Side-chain replacements in a minibinder against a Variovorax DUF1653 domain

A phenylalanine on a β-strand, contacted by several binder side chains, was the most distinctive residue of this site on a DUF1653 domain-containing protein from an unclassified Variovorax. All structures and binding outcomes below were predicted by computation, and none was measured in an assay.

Target sequence: MLTAVPTYFRHTDGGIYALTCFGKHTEDASNVVVYRHVWPFEPDTWVRPASEWLSRFKHIPEAEVIKALKGDREAAQAAITAAKAKRRAAAASQ

Starting binder, 93 residues: QSRFRSLLSSSRLRRILRRIPRHFRRRARRLGYDLENDDDFYRFLDAVVARNPGMRDIIRAAGAGDSNDEDEDELAAMLSSPPMQQYFAALAR

Backbone model:
């Protein structure tokens, strides 16, 4: 059976996401990318300015996603939580 | 003329093309875009941006810096992504 394989990206904090579509923000017509969380937290849909995409995400192959899904979810969540806390602490010291 | 000529050199287009799956390249050709031809590739980018303005912002961000494998991989992945394929399938109808 053939199905469309999502295009996956890894965020700089470590989470895995999939591209959903492109759009415009109604308030100012700015361009956005719509994407969804895949691993290791619960699914959710997010929106971000298109101009920020390359600095936040790197493309990853499906094989990397399949490997991640077999991994320790709680450890991955803890690692990402720690990475977010470190980033926020660095931003606050500016 | 396409404004992407000043943002993405021919050599960058060649590196991006190498990362685009062959089945997508054949689909683009059936729609009138021979991606191995630079002029057609630039016209393909114009068509993509016409349907997906966010891709202009992404291409501009990539063009502002030096060529690198990660940006070229990302551009190729987005250009051949399922949302992009859906837009081109709709055009064929």
């Amino acid at each position: 059976m053939l199905t469309a394989v999502p295009t996956y990206f890894r965020h700089t904090d470590g989470g895995i996401y999939a591209l959903t579509c492109f759009g415009k923000h109604t308030e100012d017509a700015s361009n956005v990318v719509v994407y969804r969380h895949v691993w290791p937290f619960e699914p959710d849909t997010w929106v971000r300015p298109a101009s920020e995409w390359l600095s936040r995400f790197k493309h990853i192959p499906e094989a990397e996603v399949i490997k991640a899904l077999k991994g320790d979810r709680e450890a991955a969540q803890a690692a990402i939580t720690a990475a977010k806390a470190k980033r926020r602490a660095a931003a606050a010291s500016q | 003329q396409s404004r992407f000529r000043s943002l993405l050199s021919s050599s960058r287009l060649r590196r991006i093309l190498r990362r685009i799956p062959r089945h997508f390249r054949r689909r683009a050709r059936r729609l009138g875009y021979d991606l191995e031809n630079d002029d057609d590739f630039y016209r393909f980018l114009d068509a993509v941006v016409a349907r997906n303005p966010g891709m202009r912002d992404i291409i501009r961000a990539a063009g502002a810096g030096d060529s690198n494998d990660e940006d070229e991989d990302e551009l190729a992945a987005m250009l051949s992504s399922p949302p992009m394929q859906q837009y081109f399938a709709a055009l064929a109808r």

The phenylalanine, target Phe22, initially met binder Asn52, Met55, Met78 and Met84. The site also included target Phe9 and Leu19 on strands, Ala50, Trp53 and Leu54 in helical structure, and the polar Asn31, Lys58 and His59. Each candidate carried one replacement and was compared with the template, meaning the best design up to that point.

1. Binder glutamate 70, a loop residue that lay against target Lys58 and formed a salt bridge with it, was changed to leucine. The variant showed better predicted binding and became the template. Leu70 made no stable contact, but binder Asp71 took over the salt bridge and touched target Leu54. Binder Pro53 reached target Asn31, while binder Asp73 lost its hydrogen bond to target His59. Thinning this acidic loop may have let the neighbouring aspartate pair more favorably with the lysine.

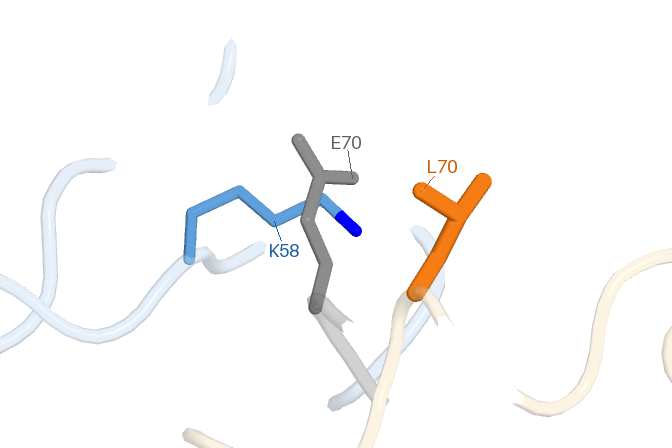
Glutamate 70 to leucine beside target Lys58, with the old side chain gray, the new one orange and target residues blue. These views use one predicted model apiece and draw its polar contacts as dashes; the text follows the consensus of the predictions, so the two can differ.

2. Binder serine 81, in the loop between helices 5 and 6 and only grazing target Thr7 and Leu19, was changed to lysine. The variant was predicted to bind far worse and was dropped. No reliable bound arrangement emerged, so the cause is uncertain, but a long, charged side chain may have been hard to accommodate beside the nonpolar leucine.

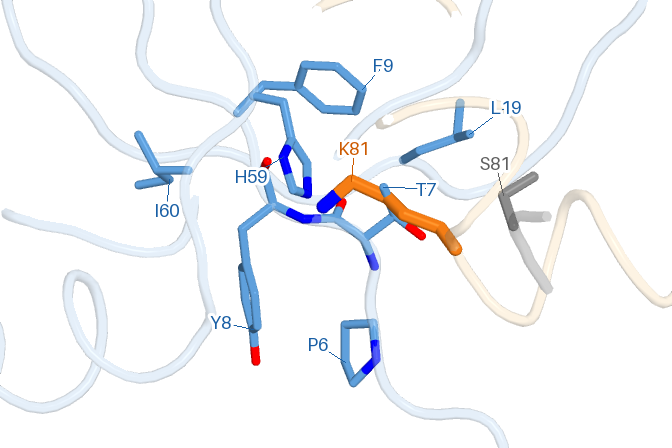
Serine 81 to lysine, overlaid on the earlier design's pose, near target Thr7, Phe9, Leu19 and His59.

3. Binder isoleucine 58, which rested from helix 4 on target Ala50, Trp53 and Leu54, was changed to leucine. In the modelled complex this was an affinity-reducing replacement, and it was discarded. Leu58 kept the tryptophan and leucine but lost target Ala50, and binder Glu74 left target Phe9. Since the isomers are similarly hydrophobic, shape was the likely difference.

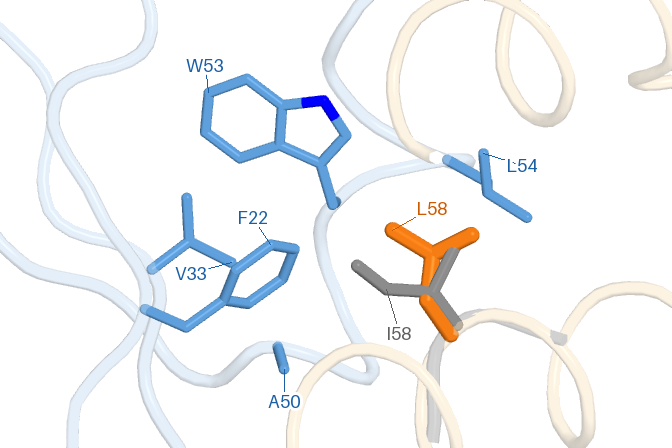
Isoleucine 58 to leucine among target Phe22, Val33, Ala50, Trp53 and Leu54.

4. The same binder residue, isoleucine 58, on target Ala50, Trp53 and Leu54, was changed to phenylalanine. Much weaker binding than the template's was expected, and isoleucine stayed. The complex could not be modelled with confidence. The ring may have needed an adjustment that this particular template did not readily allow.

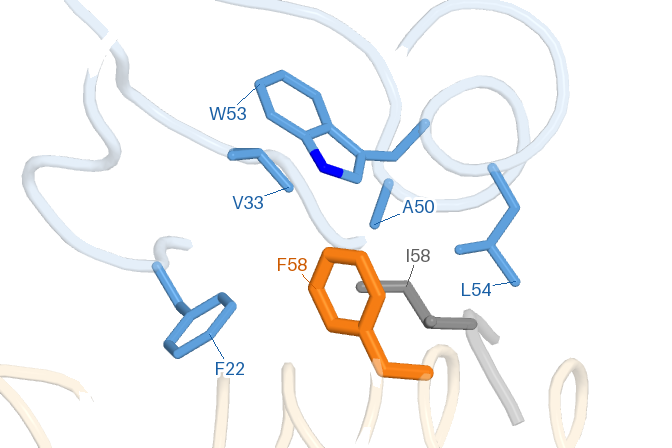
Isoleucine 58 to phenylalanine among target Phe22, Val33, Ala50, Trp53 and Leu54.

5. Binder glycine 54, in helix 4 and in marginal contact with target Phe22, Asn31 and Ala50, was changed to alanine. The predicted result was an improvement in binding, and this candidate became the template. The new methyl group settled against target Phe22, although binder Ile58 lost target Trp53. Alanine probably filled a small gap beside the ring, and it also stabilizes helices better than glycine does.

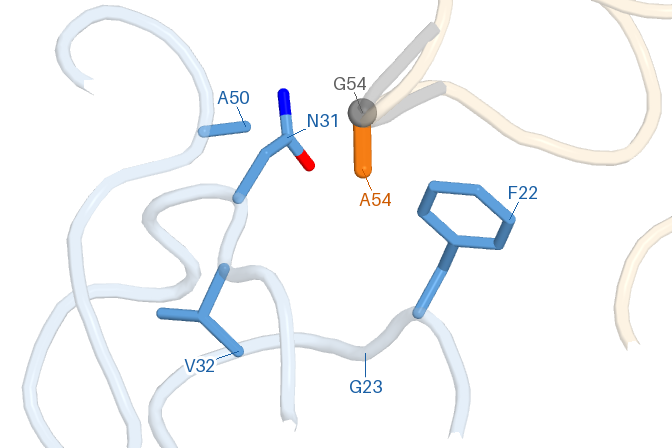
Glycine 54 to alanine near target Phe22, Asn31 and Ala50.

6. Binder asparagine 52, a loop residue lying on target Phe22, was changed to glutamine. The candidate was computed to be neither a stronger nor a weaker binder, and the template stood. Gln52 kept the ring contact, and binder Ala54 reached target Asn31. The longer amide apparently served as well as the shorter.

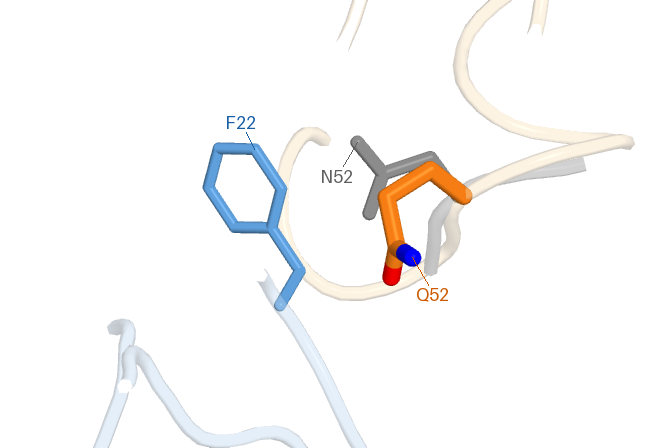
Asparagine 52 to glutamine beside target Phe22.

7. Binder serine 81, lightly touching target Thr7 and Leu19, was changed to aspartate. The variant showed far poorer predicted binding and was rejected. Asp81 pressed on target Thr7, while binder Met78 and Pro83 both lost target Leu19, and the proline also lost target Cys21. With both charges faring badly, the position probably needed a small, neutral residue that left the adjacent hydrophobic packing intact.

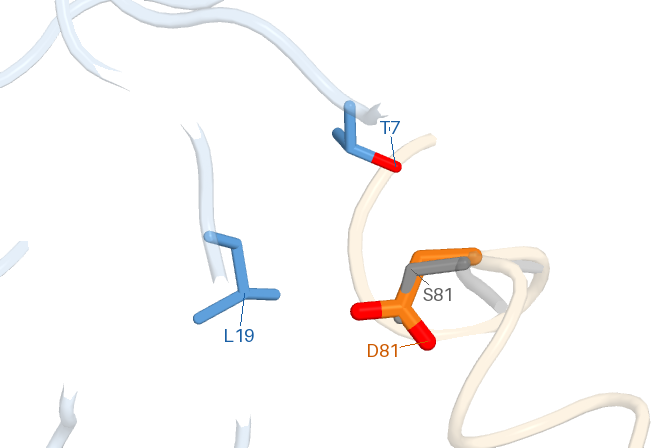
Serine 81 to aspartate near target Thr7 and Leu19.

8. Binder proline 83, in helix 6 and lying across target Leu19, Thr20, Cys21 and Phe22, was changed to leucine. The prediction was no gain and no loss, so proline stayed. Leu83 held only target Cys21 and Phe22, and binder Met78 lost target Leu19. The larger hydrophobic side chain may have compensated for the narrower footprint.

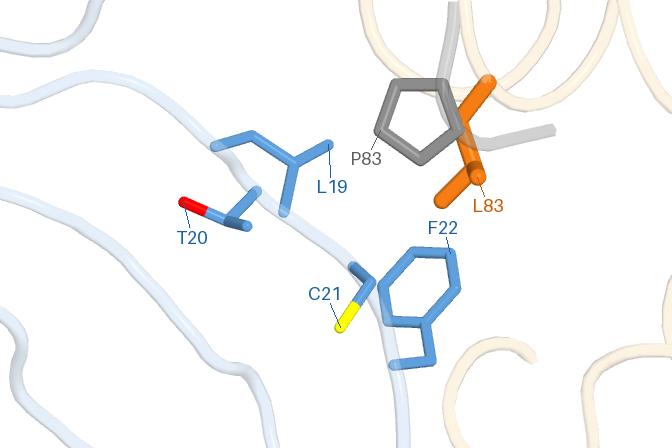
Proline 83 to leucine along target Leu19, Thr20, Cys21 and Phe22.

9. Binder asparagine 52, against target Phe22, was changed to threonine. The replacement was affinity-neutral in the model and was not retained. Thr52 still met the ring, and binder Pro53 gained target Lys24. The contact seemed not to require an amide.

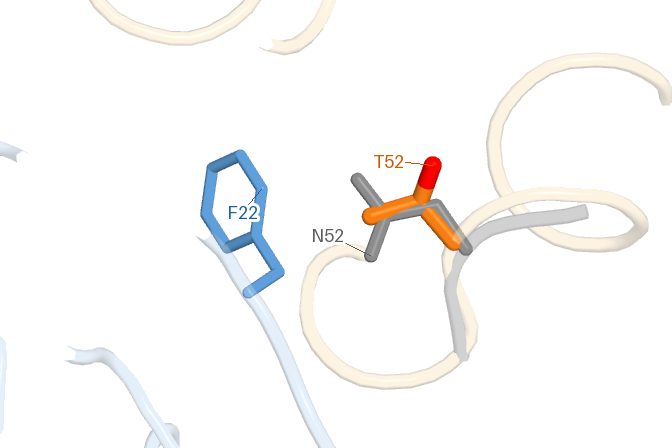
Asparagine 52 to threonine beside target Phe22.

10. Binder glutamate 74, in helix 5, was changed to serine. The glutamate had lain against target Phe9, Leu54, Lys58 and His59 and hydrogen-bonded to the histidine's backbone. The variant was expected to bind more strongly than the template and succeeded it. Ser74 kept only the backbone hydrogen bond. Binder Asp73 regained its bond to target His59 and binder Ala61 met target Ser51, while binder Asp71 left target Leu54. Serine plausibly preserved the useful bond without the cost of holding a carboxylate against nonpolar residues.

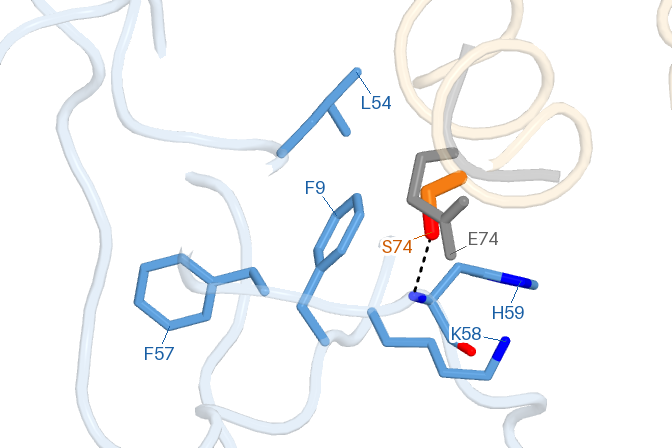
Glutamate 74 to serine near target Phe9, Leu54, Lys58 and His59.

11. Binder asparagine 52, on target Phe22, was changed to methionine. The computed result was a loss of binding, and the candidate was set aside. Met52 still touched the ring, and binder Ser81 lost contact with target Thr7. The contacts offered little explanation, though this loop position may have preferred a polar side chain.

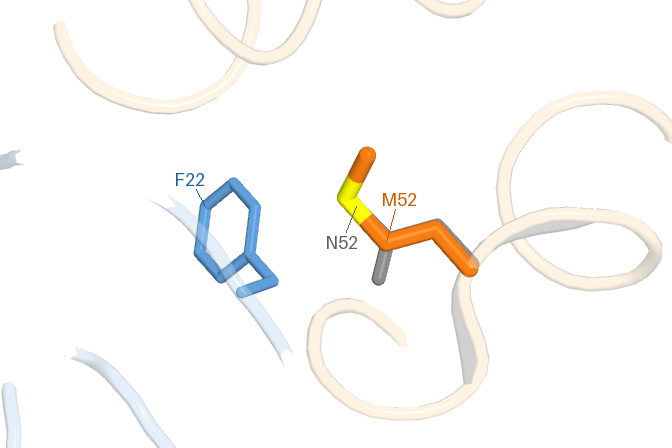
Asparagine 52 to methionine beside target Phe22.

12. Binder asparagine 52, still on target Phe22, was changed to glutamine, now with Ser74 present. The candidate was predicted to be neither stronger nor weaker than the template and was not adopted. Gln52 held the ring, binder Ala54 gained target Asn31, and binder Asp57 gained target Ala50. Binder Ser81 left target Thr7 here too, so that loss alone was unlikely to explain the methionine result.

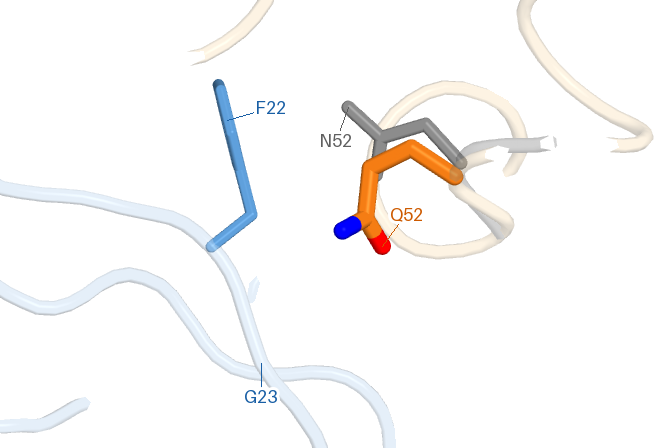
Asparagine 52 to glutamine near target Phe22 and Gly23.

13. Binder histidine 23, in helix 2 and without a persistent target contact, was changed to arginine. The variant showed essentially unchanged predicted binding, and histidine remained. Arg23 was likewise out of contact, presumably too distant for its charge to matter.

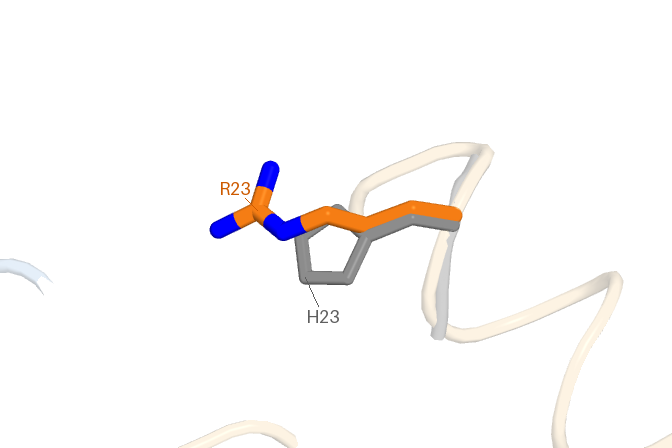
Histidine 23 to arginine, with no target residue close enough to be drawn.

14. Binder alanine 77, which rested from helix 5 on target His59, was changed to leucine. The variant bound worse in the prediction and was dropped. Leu77 still touched the histidine, but binder Asp73 lost its hydrogen bond to it, and binder Pro83 lost target Cys21. The added bulk probably held the helix slightly away from the target.

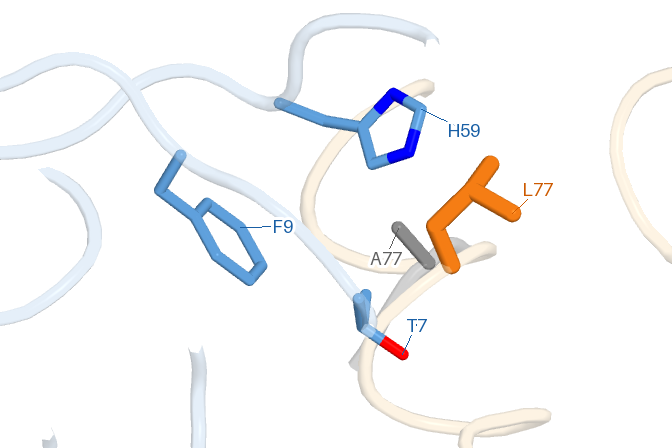
Alanine 77 to leucine near target Thr7, Phe9 and His59.

15. Binder glutamine 86, in helix 6 and clear of the target, was changed to glutamate. The replacement was computed to be affinity-neutral and was not carried forward. Glu86 also found no partner, which likely explains why the added charge made little difference.

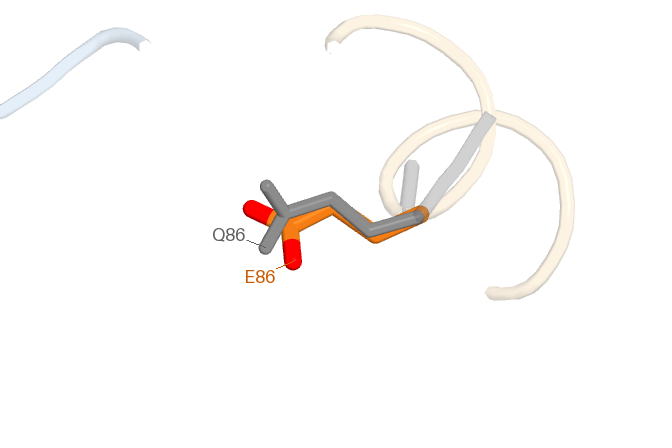
Glutamine 86 to glutamate, with no target residue near enough to be drawn.

16. Binder isoleucine 58, by then resting on target Ala50 and Leu54, was again changed to phenylalanine. Binding was expected to be on par with the template, which was kept. The ring reached target Phe22, Val33, Ala50 and Trp53, and binder Ala54, Asp57 and Ala61 gained target Asn31, Ala50 and Leu54, respectively. However, binder Ala54 and Met55 left target Phe22, and binder Pro53 lost its backbone hydrogen bond to target Asn31. Gains and losses apparently cancelled. The contrast with candidate 4 suggested that Ala54, Ser74 or both had made the binder more tolerant of the ring.

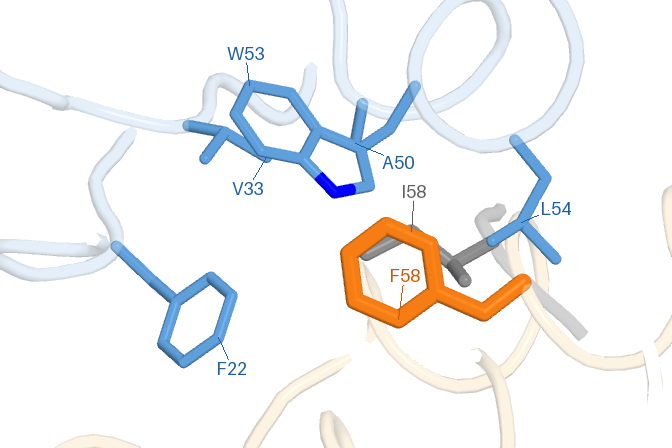
Isoleucine 58 to phenylalanine among target Phe22, Val33, Ala50, Trp53 and Leu54.

17. Binder aspartate 71, the loop residue salt-bridged to target Lys58, was changed to asparagine. The modelled result was no appreciable change in binding, so aspartate stayed. Asn71 only brushed target Leu54 and Lys58, while binder Asp57 gained target Ala50 and binder Ala61 lost target Ser51. The salt bridge seemed to contribute little in this template, as is common for solvent-exposed ion pairs.

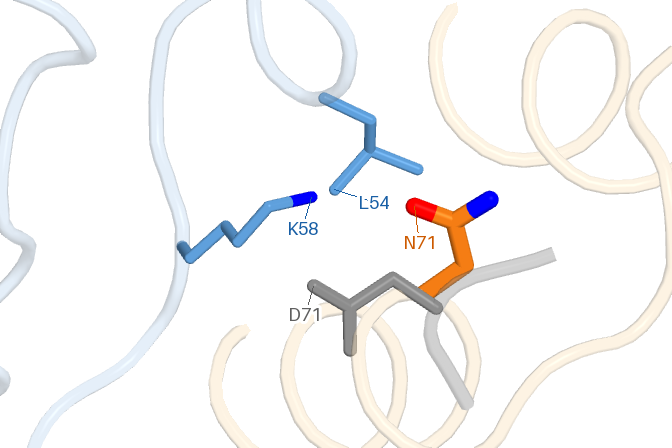
Aspartate 71 to asparagine near target Leu54 and Lys58.

18. Binder alanine 62, in helix 4 and just skimming target Leu54, was changed to glycine. The candidate was neither the stronger nor the weaker binder by prediction, and the template was retained. Gly62 skimmed the same leucine, suggesting that the methyl group had added little.

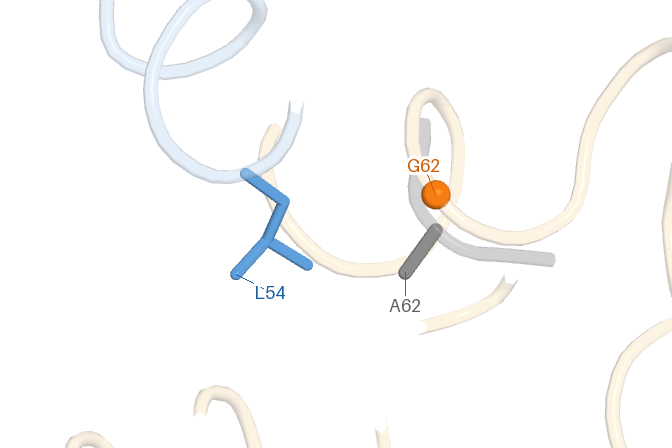
Alanine 62 to glycine beside target Leu54.

19. Binder methionine 55, which lay on target Phe22 from helix 4, was changed to leucine. The variant showed about the same predicted binding and was not kept. Leu55 made no lasting target contact, while binder Ala62 closed onto target Leu54. The other residues around the phenylalanine may have been sufficient without the methionine.

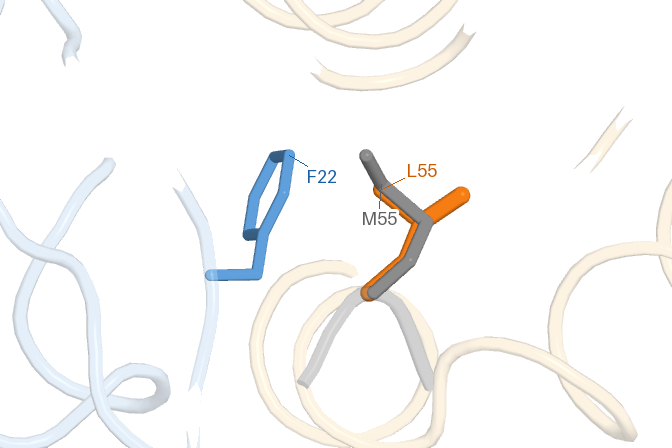
Methionine 55 to leucine beside target Phe22.

The best design overall was candidate 10, which combined glutamate 70 to leucine, glycine 54 to alanine and glutamate 74 to serine. Its interface was modelled with confidence, and its predicted binding was far better than that of the starting binder.

Final binder sequence: QSRFRSLLSSSRLRRILRRIPRHFRRRARRLGYDLENDDDFYRFLDAVVARNPAMRDIIRAAGAGDSNDLDEDSLAAMLSSPPMQQYFAALAR

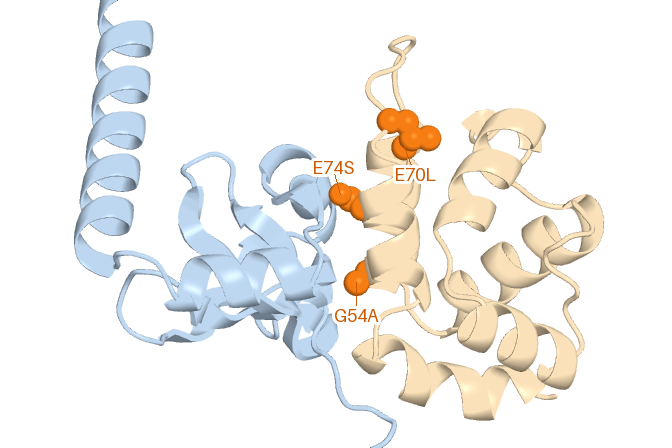
The final complex, with the target pale blue, the binder pale orange and side chains that differ from the start shown as orange spheres.

The predictions favored a closely fitted, largely nonpolar surface around target Phe22, formed by binder Asn52, Ala54, Met55, Met78, Pro83 and Met84. Met78 also spanned target Phe9, Leu19 and Trp53, although it was never varied. Alanine was preferred to glycine at binder position 54, polar residues to methionine at 52, and isoleucine to leucine at 58, facing target Ala50 and Leu54. Phenylalanine at 58 was at best neutral, and leucine was tolerated at 55 and 83.

The polar contacts came from binder Pro53 and Asp57 at target Asn31, and from binder Asp73 and Ser74 at target His59. Here the predictions favored a small hydrogen-bonding residue at binder position 74 and leucine over glutamate at 70, while the salt bridge to target Lys58 appeared dispensable. They argued against added bulk at binder position 77, where alanine sufficed, and strongly against either charge at 81, where the small, neutral serine fared best.